Mutating a minibinder against Immunity protein 7

The target is Immunity protein 7 from Actinomycetes, possibly a single domain of it: MNEPLSLELKELLTELRLRGWTLIRWGPEHAPQLMAAMFQHPQDCADVFILRSQNQATAYRVPTPDSTGVFNPQAVAYQYHAPPLWTLRAILALPAPTHPQAPFCIQEPAHECFLPEGLARPVLIRPLSPSAS

The starting binder has this sequence: MFKKIKKLVKKLKSEDDFDILKDIFKEIAEYVKNNDKKEAAKFAYVVAQELADNGFIVAYIIVLLLYPDALDLDDEEKKEAAKELEKAEKKKEQ

The two are predicted to dock like this:
């Protein structure tokens, strides 16, 4: 029943890695509190994916002028809130910021864009080996 | 160790069973600490796949994000990873 879903998720997660998204963990490795991924575009904006609890995820594009942070955004150009598969599809299909079809209207972020309270310090997860197939 | 993972996943009723999930993640972290990178990636992949096969999709995603080297395995390595781990466990039991 779940085999086709897990295959597509693996492909989408592989695409995150191939695109060079930074992976982020809050909490200890054996009991992670929250998982996220982000990609900083050269055009002073970033794409963010947050894995929420109970089969919910959030993705958004946030302006990052002057190298501002990507979490707890004040404004977003795009946001999408759905279960993880649909949310990954959406953020990875989002046109690059330079593309004529890229979203450009600024929105107020939904509360799902914000980090929960009480998180430990974040840890960046880097692959130990070079990217190869 | 893989037999223990299978037992833990069978006991897992939902992704809200945090005590069981912590035990699963602890087993992966111990394996990763005690084995080389390729073996650790294979183990993480096999545990992630066991979670997905039992319907725990969020846990599957978490393991692959925690151990992204598992995504670098080629298709043959992915297909054979569980068999290699089972063979290694049987040899240790002897």
């Amino acid at each position: 029943m779940n085999e086709p879903l897990s295959l597509e998720l693996k492909e989408l997660l592989t695409e995150l890695r191939l695109r060079g998204w930074t992976l982020i963990r809050w909490g200890p490795e054996h009991a992670p509190q929250l998982m996220a991924a982000m990609f900083q575009h050269p055009q002073d904006c970033a794409d963010v994916f947050i894995l929420r609890s109970q089969n919910q995820a959030t993705a958004y594009r946030v302006p990052t002028p002057d190298s501002t942070g990507v979490f707890n955004p004040q404004a977003v150009a795009y946001q999408y809130h759905a279960p993880p598969l649909w949310t990954l599809r959406a953020i990875l299909a989002l046109p690059a910021p330079t593309h004529p079809q890229a979203p450009f209207c600024i929105q107020e972020p939904a509360h799902e864009c914000f980090l929960p309270e009480g998180l430990a310090r974040p840890v960046l997860i880097r692959p130990l080996s070079p990217s190869a197939s | 160790m893989f037999k223990k993972i299978k037992k833990l996943v069978k006991k897992l009723k939902s992704e809200d069973d945090f005590d069981i999930l912590k035990d699963i993640f602890k087993e992966i972290a111990e394996y990763v600490k005690n084995n080389d990178k390729k073996e650790a990636a294979k183990f993480a992949y096999v545990v992630a796949q066991e979670l997905a096969d039992n319907g725990f999709i969020v846990a599957y995603i978490i393991v692959l994000l925690l151990y992204p080297d598992a995504l670098d395995l080629d298709d043959e390595e992915k297909k054979e990873a569980a068999k290699e781990l089972e063979k290694a466990e049987k040899k240790k039991e002897q």

All structures and effects described here come from a structural model, so they are predictions that no measurement has verified.

Step 1 makes the mutation Tyr60Glu in helix 4 of the binder, and computed binding drops sharply. Tyr60 hydrogen-bonds to the backbone of the target's Ser6 and rests against its Leu9, whereas with glutamate the model finds no reliable placement for the binder. A charged side chain is probably a poor substitute for a ring beside leucine. The starting design remains the reference against which mutations are judged.

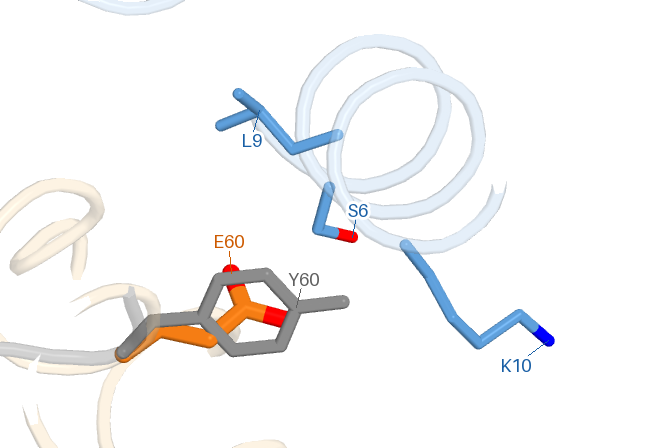
Tyr60Glu overlaid on the earlier pose near target Ser6, Leu9 and Lys10, with the old side chain gray, the new one orange and target residues blue. The close-ups each come from a single predicted structure, whose polar contacts are dashed; the text counts only contacts that most of the models share.

Step 2, Leu65Met in the same helix, is expected to help greatly. Leucine touches the target's Leu23 and Met35, while methionine touches Met35 and Ala36. The longer, unbranched side chain may fit this nonpolar patch of strands more closely. Binder Asp69 also gains a salt bridge to target Arg17. This variant becomes the reference.

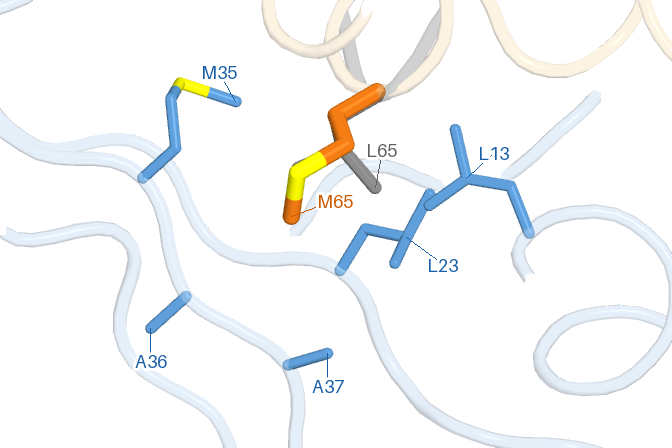
Leu65Met with target Leu13, Leu23, Met35, Ala36 and Ala37.

With Asp72Gln in helix 5, step 3 sends computed binding far down. Aspartate forms a salt bridge with target Arg17, but neutral glutamine ends up against target Arg126 as the binder shifts. The binder's Lys37, Ile61 and Asp69 lose their contacts with the target's Leu128, Leu13 and Arg17, respectively. The negative charge seems to help hold the binder in place, and Asp72 stays.

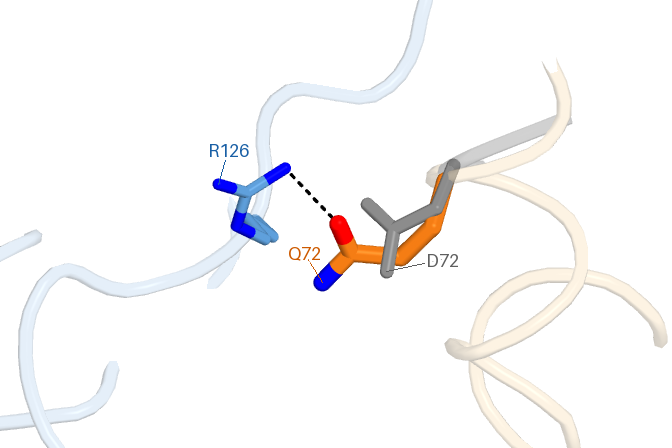
Asp72Gln near target Arg126, with the old binder overlaid on the new pose.

Step 4 tries Ala52His in helix 3, which is expected to hurt badly. Alanine only grazes the target's Asn2 and Ser6, yet histidine leaves the model without a dependable complex. There may be no room for a ring here, so the small residue is kept.

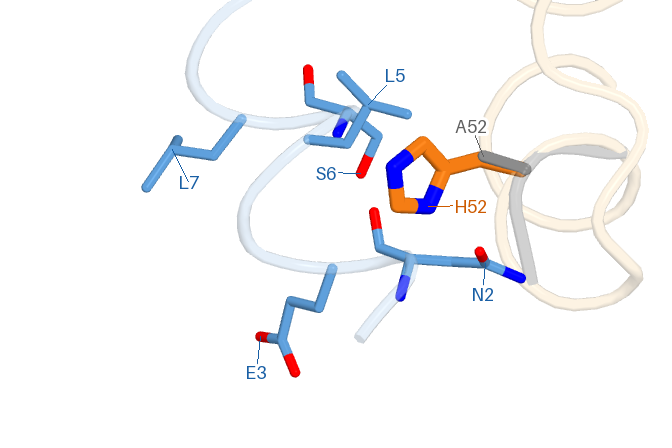
Ala52His overlaid on the earlier pose beside target Asn2, Leu5 and Ser6.

Step 5 pairs Lys22Ser in helix 2 with Val63Ile in helix 4, and computed binding hardly moves. Lysine lies against target Ala31, while serine hydrogen-bonds to the backbone of target His30. Position 63 has no lasting contact in either form. Binder Lys26 and Lys78 now touch the target's His30 and Lys10, respectively, but new contacts need not add up to a gain. The reference is unchanged.

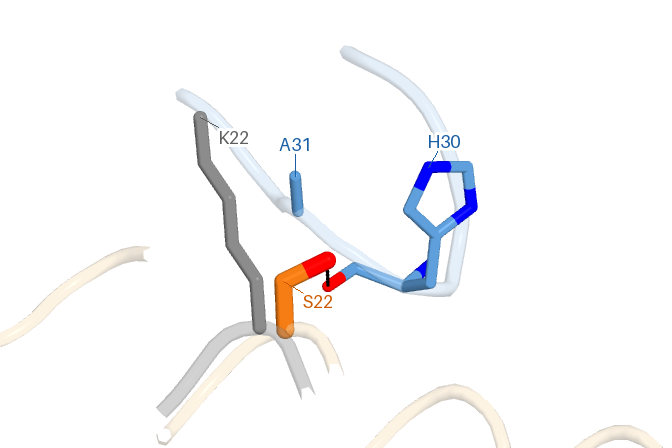
Lys22Ser beside target His30 and Ala31.

In step 6, Ile57Met, Leu66Lys and Asp69Phe together lower computed binding steeply. In the reference, Ile57 touches target Leu5, Leu66 touches target Arg25 and Met35, and Asp69 pairs with Arg17. The variant binds in a different modelled pose, with Met57 against the target's Trp26, Leu119 and Pro122, Lys66 hydrogen-bonded to its Ser67, and Phe69 without a stable partner. Placing lysine near Arg25 and removing an acid near Arg17 could both be costly, but their effects cannot be separated. All are discarded.

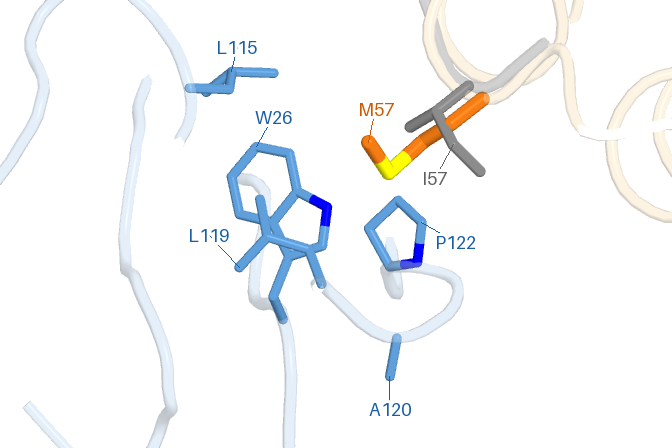
Ile57Met near target Trp26, Leu119 and Pro122, with the old binder overlaid on the new pose.

Lys37Arg, in helix 3, leaves computed binding about level in step 7. Both side chains lean on target Leu128, though only lysine hydrogen-bonds to its backbone. Binder Asp69 picks up a bond to that backbone and gives up its salt bridge to Arg17. The exchange appears roughly even, and Lys37 stays.

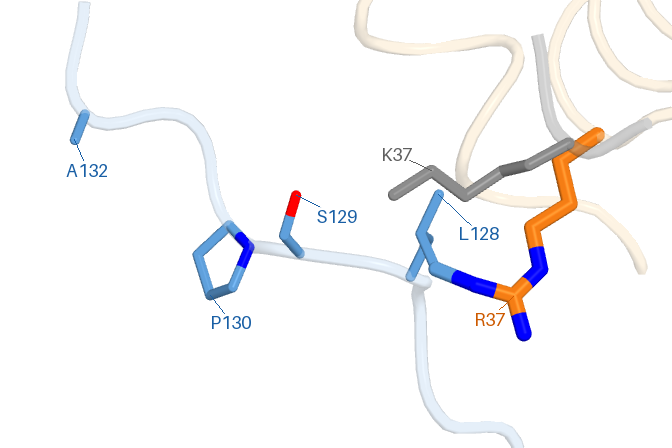
Lys37Arg with target Leu128, Ser129 and Pro130.

Step 8 combines Ile57Val, Tyr60Leu and Asp69Gly, a set expected to hurt severely. No trustworthy pose emerges. Valine offers less surface to target Leu5, leucine lacks the hydroxyl for bonding to target Ser6, and glycine cannot pair with Arg17 and may loosen helix 5. Any of these could contribute, and none is kept.

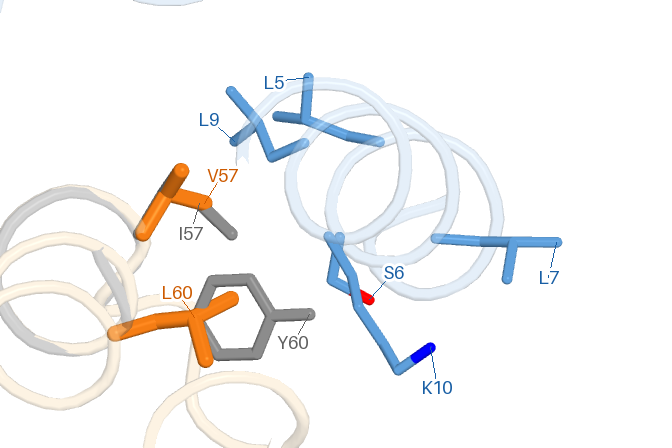
Tyr60Leu and Ile57Val overlaid on the earlier pose near target Leu5, Ser6 and Leu9.

Computed binding also falls far with the mutations of step 9, Ala29Tyr, Leu66Glu and Pro68Trp, and the model cannot settle on a complex. In the reference, Ala29 meets target Glu29, Leu66 covers target Arg25 and Met35, and Pro68 nestles among the target's Arg17, Leu23, Ile125 and Pro127. Large rings may crowd sites that suit small residues, and glutamate removes nonpolar cover from Met35. The set is dropped.

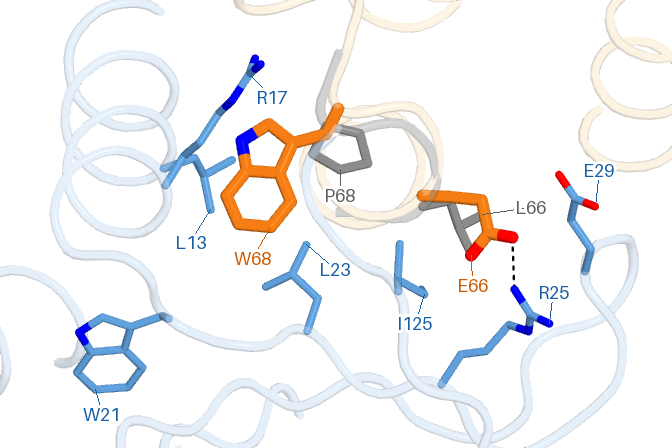
Pro68Trp and Leu66Glu among target Arg17, Leu23, Arg25 and Ile125.

Step 10 introduces Val58Leu in helix 4 and Leu85Phe in helix 6, and computed binding goes up. Leucine at 58 keeps valine's contacts with the target's Leu51 and Gln54 and also reaches Ser53. Position 85 has no persistent target contact before or after, and the Asp69 salt bridge to Arg17 disappears. The longer reach at 58 is a plausible cause, although an indirect effect of Phe85 cannot be excluded. Both mutations enter the reference.

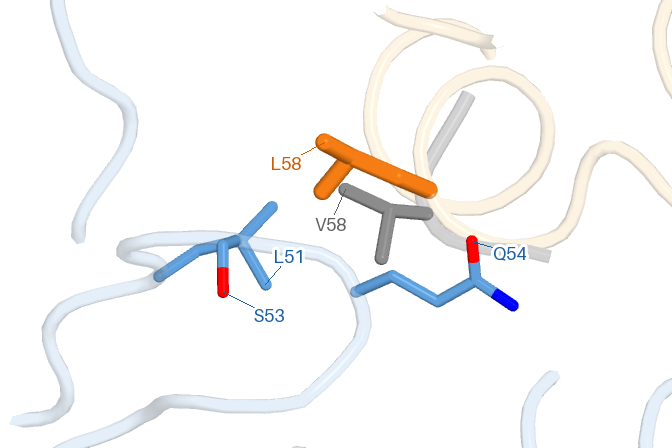
Val58Leu against target Leu51, Ser53 and Gln54.

Step 11, Tyr60Asp with Pro68Met, is expected to do serious harm. The model no longer places the binder with confidence. The mutations remove the tyrosine that bonds to target Ser6 and the compact proline that sits against the target's Arg17, Leu23 and Ile125. The result echoes that of the acid at position 60 in step 1, though Met68 may share the blame. Neither is retained.

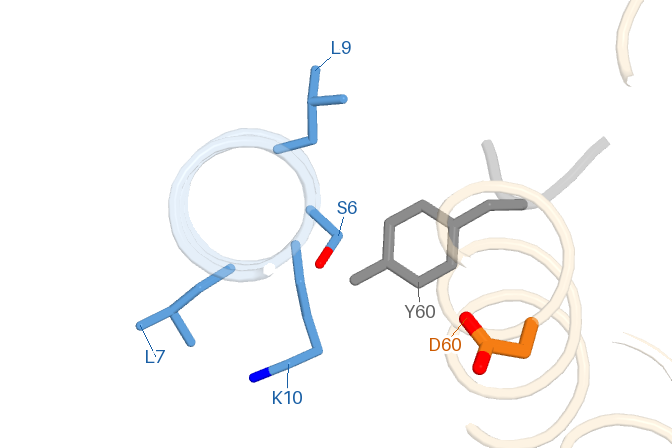
Tyr60Asp overlaid on the earlier pose near target Ser6, Leu9 and Lys10.

For Leu58Asn and Ile62Lys, both in helix 4, step 12 shows little change in computed binding. The pose, however, is different. Asn58 leaves the target's Leu51 patch and hydrogen-bonds to the backbone of its Val70 and Phe71. Ile62 touches target Met35, whereas Lys62 only brushes target Ser67. The similar result therefore does not show that the original site accepts polar residues, and the reference stands.

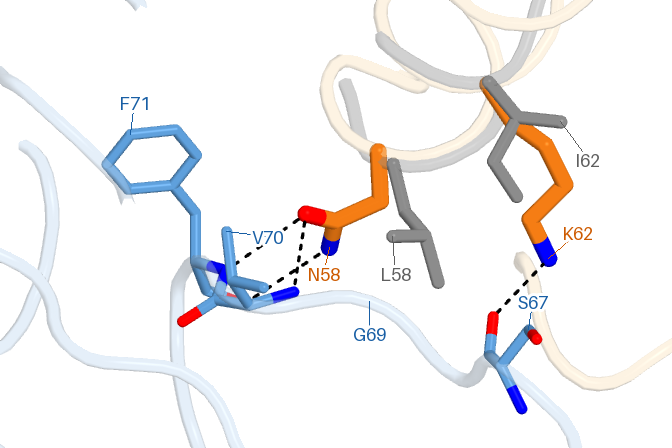
Leu58Asn and Ile62Lys near target Ser67, Val70 and Phe71, with the old binder overlaid on the new pose.

Step 13 joins Leu58Asn to Met65Ile, and computed binding goes down a long way. The binder again relocates, with Asn58 by target Phe71. Position 65 trades the target's Leu23, Met35 and Ala36 for its Thr22, Met38 and Leu124. Isoleucine branches close to the backbone and may not fit where methionine does, but Asn58 also accompanies a move in step 12, so the cause is uncertain. Both are set aside.

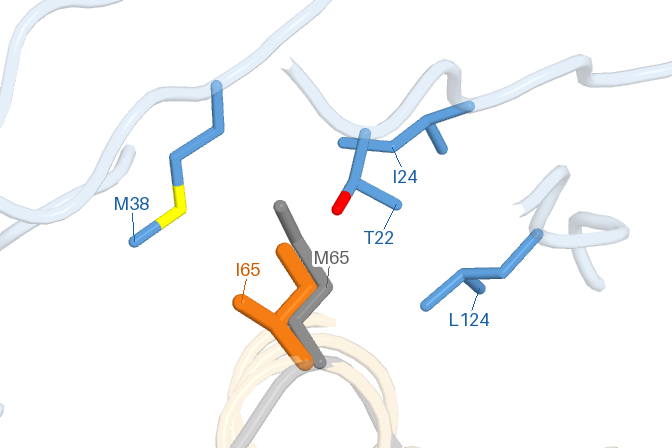
Met65Ile near target Thr22, Met38 and Leu124, with the old binder overlaid on the new pose.

The mutations of step 14, Met1Ser, Ile5Val and Lys22Ser, are together expected to help. Positions 1 and 5, at the binder's N-terminus and in helix 1, make no regular contact with the target. Ser22 again replaces a contact with target Ala31 by a hydrogen bond to the His30 backbone. Binder Lys26 meets His30 and Asp69 regains Arg17, while binder Ala29 loses touch with target Glu29. Since Lys22Ser brings no net gain in the pair tested in step 5, the contacts do not fully explain this result. All three pass into the reference.

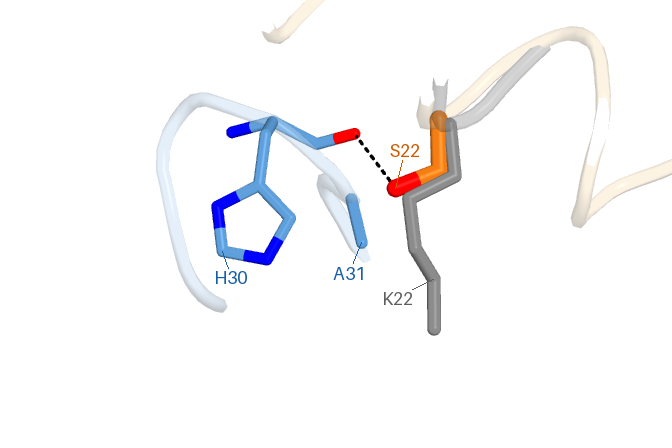
Lys22Ser with target His30 and Ala31.

Step 15 tests Glu15Met in a binder loop, with no real effect on computed binding. Either side chain just skims target Gln54, so this position probably lies too far out for its chemistry to matter much. Glu15 stays.

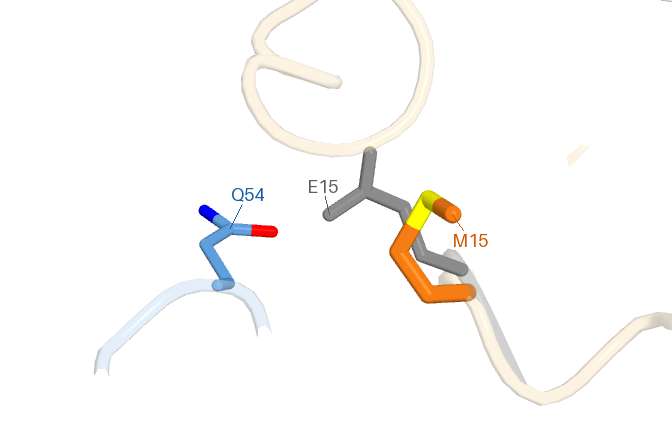
Glu15Met near target Gln54.

In step 16, Lys26Met in helix 2 and Leu71Ala in helix 5 bring computed binding down. Methionine preserves lysine's contact with target His30. Leu71 lies against the target's Leu13 and Arg17, while Ala71 instead makes backbone hydrogen bonds with its Lys10 and Thr14. Lost nonpolar contact at 71 is the likelier explanation, though it is not tested alone. The pair is not adopted.

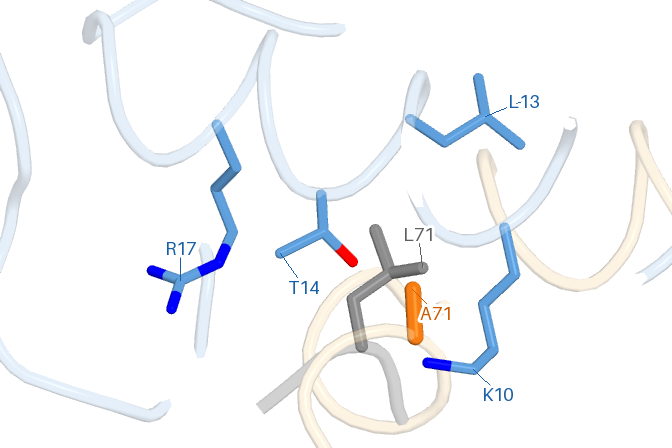
Leu71Ala with target Lys10, Leu13, Thr14 and Arg17.

Step 17 applies Leu21Ala, Leu64Asp and Lys78Leu, which are expected to hurt heavily. The model yields no convincing arrangement. Leu21 has only a glancing contact with target His30, and Lys78 sits near the like charge of target Lys10, so replacing it might seem useful. Leu64, however, touches the target's Lys10 and Leu13, and burying an aspartate against Leu13 could outweigh any such relief. The reference keeps its residues.

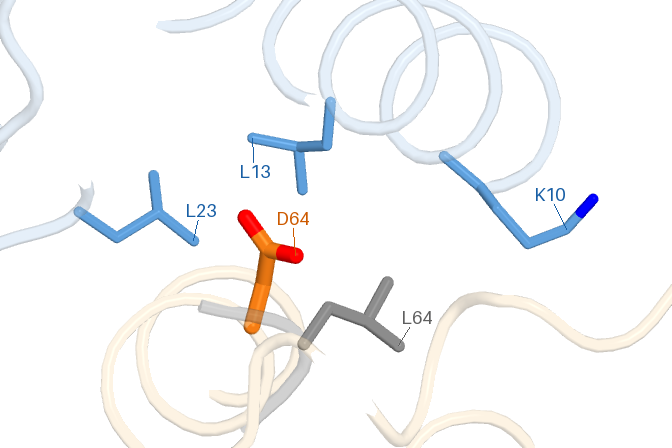
Leu64Asp overlaid on the earlier pose near target Lys10, Leu13 and Leu23.

A large fall in computed binding follows Ser22Gln, Leu58Ala and Tyr67Glu in step 18. The binder adopts another pose, in which Gln22 leaves target His30 for the target's Asp66 and Thr68, and Ala58 lies by its Phe71. Tyr67, in the loop after helix 4, touches and hydrogen-bonds to target Glu29, while Glu67 finds no consistent partner. Repulsion between the glutamates and a smaller side chain at 58 may both contribute. None of these is carried forward.

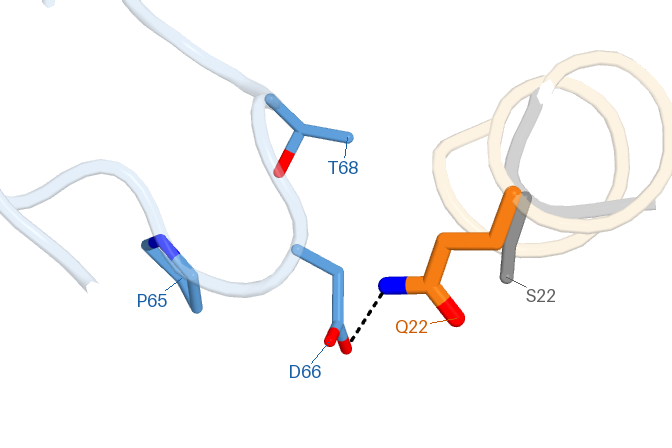
Ser22Gln near target Pro65, Asp66 and Thr68, with the old binder overlaid on the new pose.

Step 19, Lys37Ile, is expected to make little difference. Isoleucine rests on target Leu128 as lysine does. Together with the arginine of step 7, this suggests that the contact needs some hydrocarbon surface but no charge. The reference is retained.

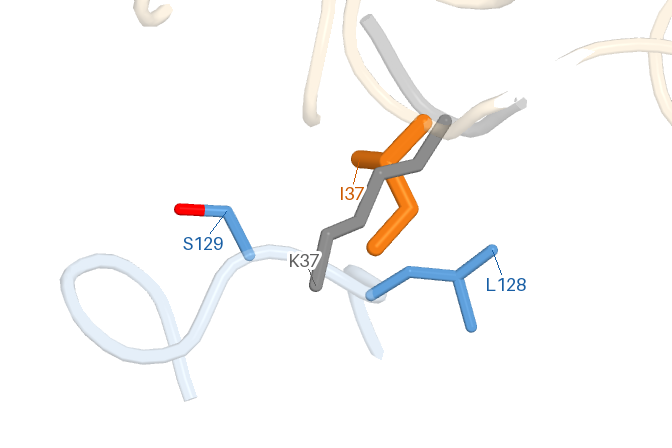
Lys37Ile beside target Leu128 and Ser129.

The best design is the reference from step 14, which carries Met1Ser, Ile5Val, Lys22Ser, Val58Leu, Leu65Met and Leu85Phe. Its computed binding is far above that of the start, and its interface is modelled with confidence.

Its sequence is: SFKKVKKLVKKLKSEDDFDILSDIFKEIAEYVKNNDKKEAAKFAYVVAQELADNGFILAYIIVLMLYPDALDLDDEEKKEAAKEFEKAEKKKEQ

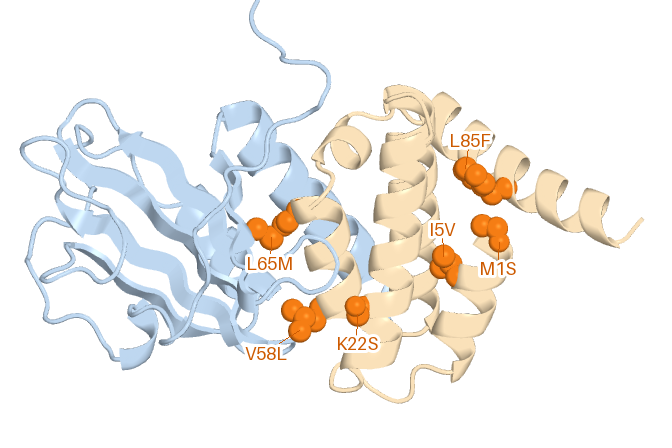
The whole final complex, with the target pale blue, the binder pale orange and side chains that differ from the start as orange spheres.

For this target, the predictions favor a nonpolar face on the binder's helix 4. Ile57, Leu58, Ile61, Ile62, Leu64, Met65 and Leu66 cover a surface that includes the target's Leu5, Leu9, Leu13, Leu23, Met35 and Leu51. Flexible methionine at 65 is the best-supported gain, while leucine at 58 is favored as part of a pair. In helix 5, compact Pro68 and nonpolar Leu71 extend that face.

Around it, the predictions favor tyrosine at 60 to bond with the backbone of target Ser6, a small residue at 52, and an acid at 72 to pair with target Arg17. Asp69 can join that pairing, though its salt bridge comes and goes. With less direct evidence, they also favor Tyr67 against target Glu29, and Ser22, Phe25 and Lys26 around target His30. Binder positions 15 and 37 tolerate the replacements tried.

The changes to avoid are an acid at 60, a bulky ring at 52 and loss of the charge at 72, each predicted to hurt on its own. Results from combined mutations also argue against charges at 64 and 66, an acid at 67, large residues at 68, and shrinking Leu58 or Leu71.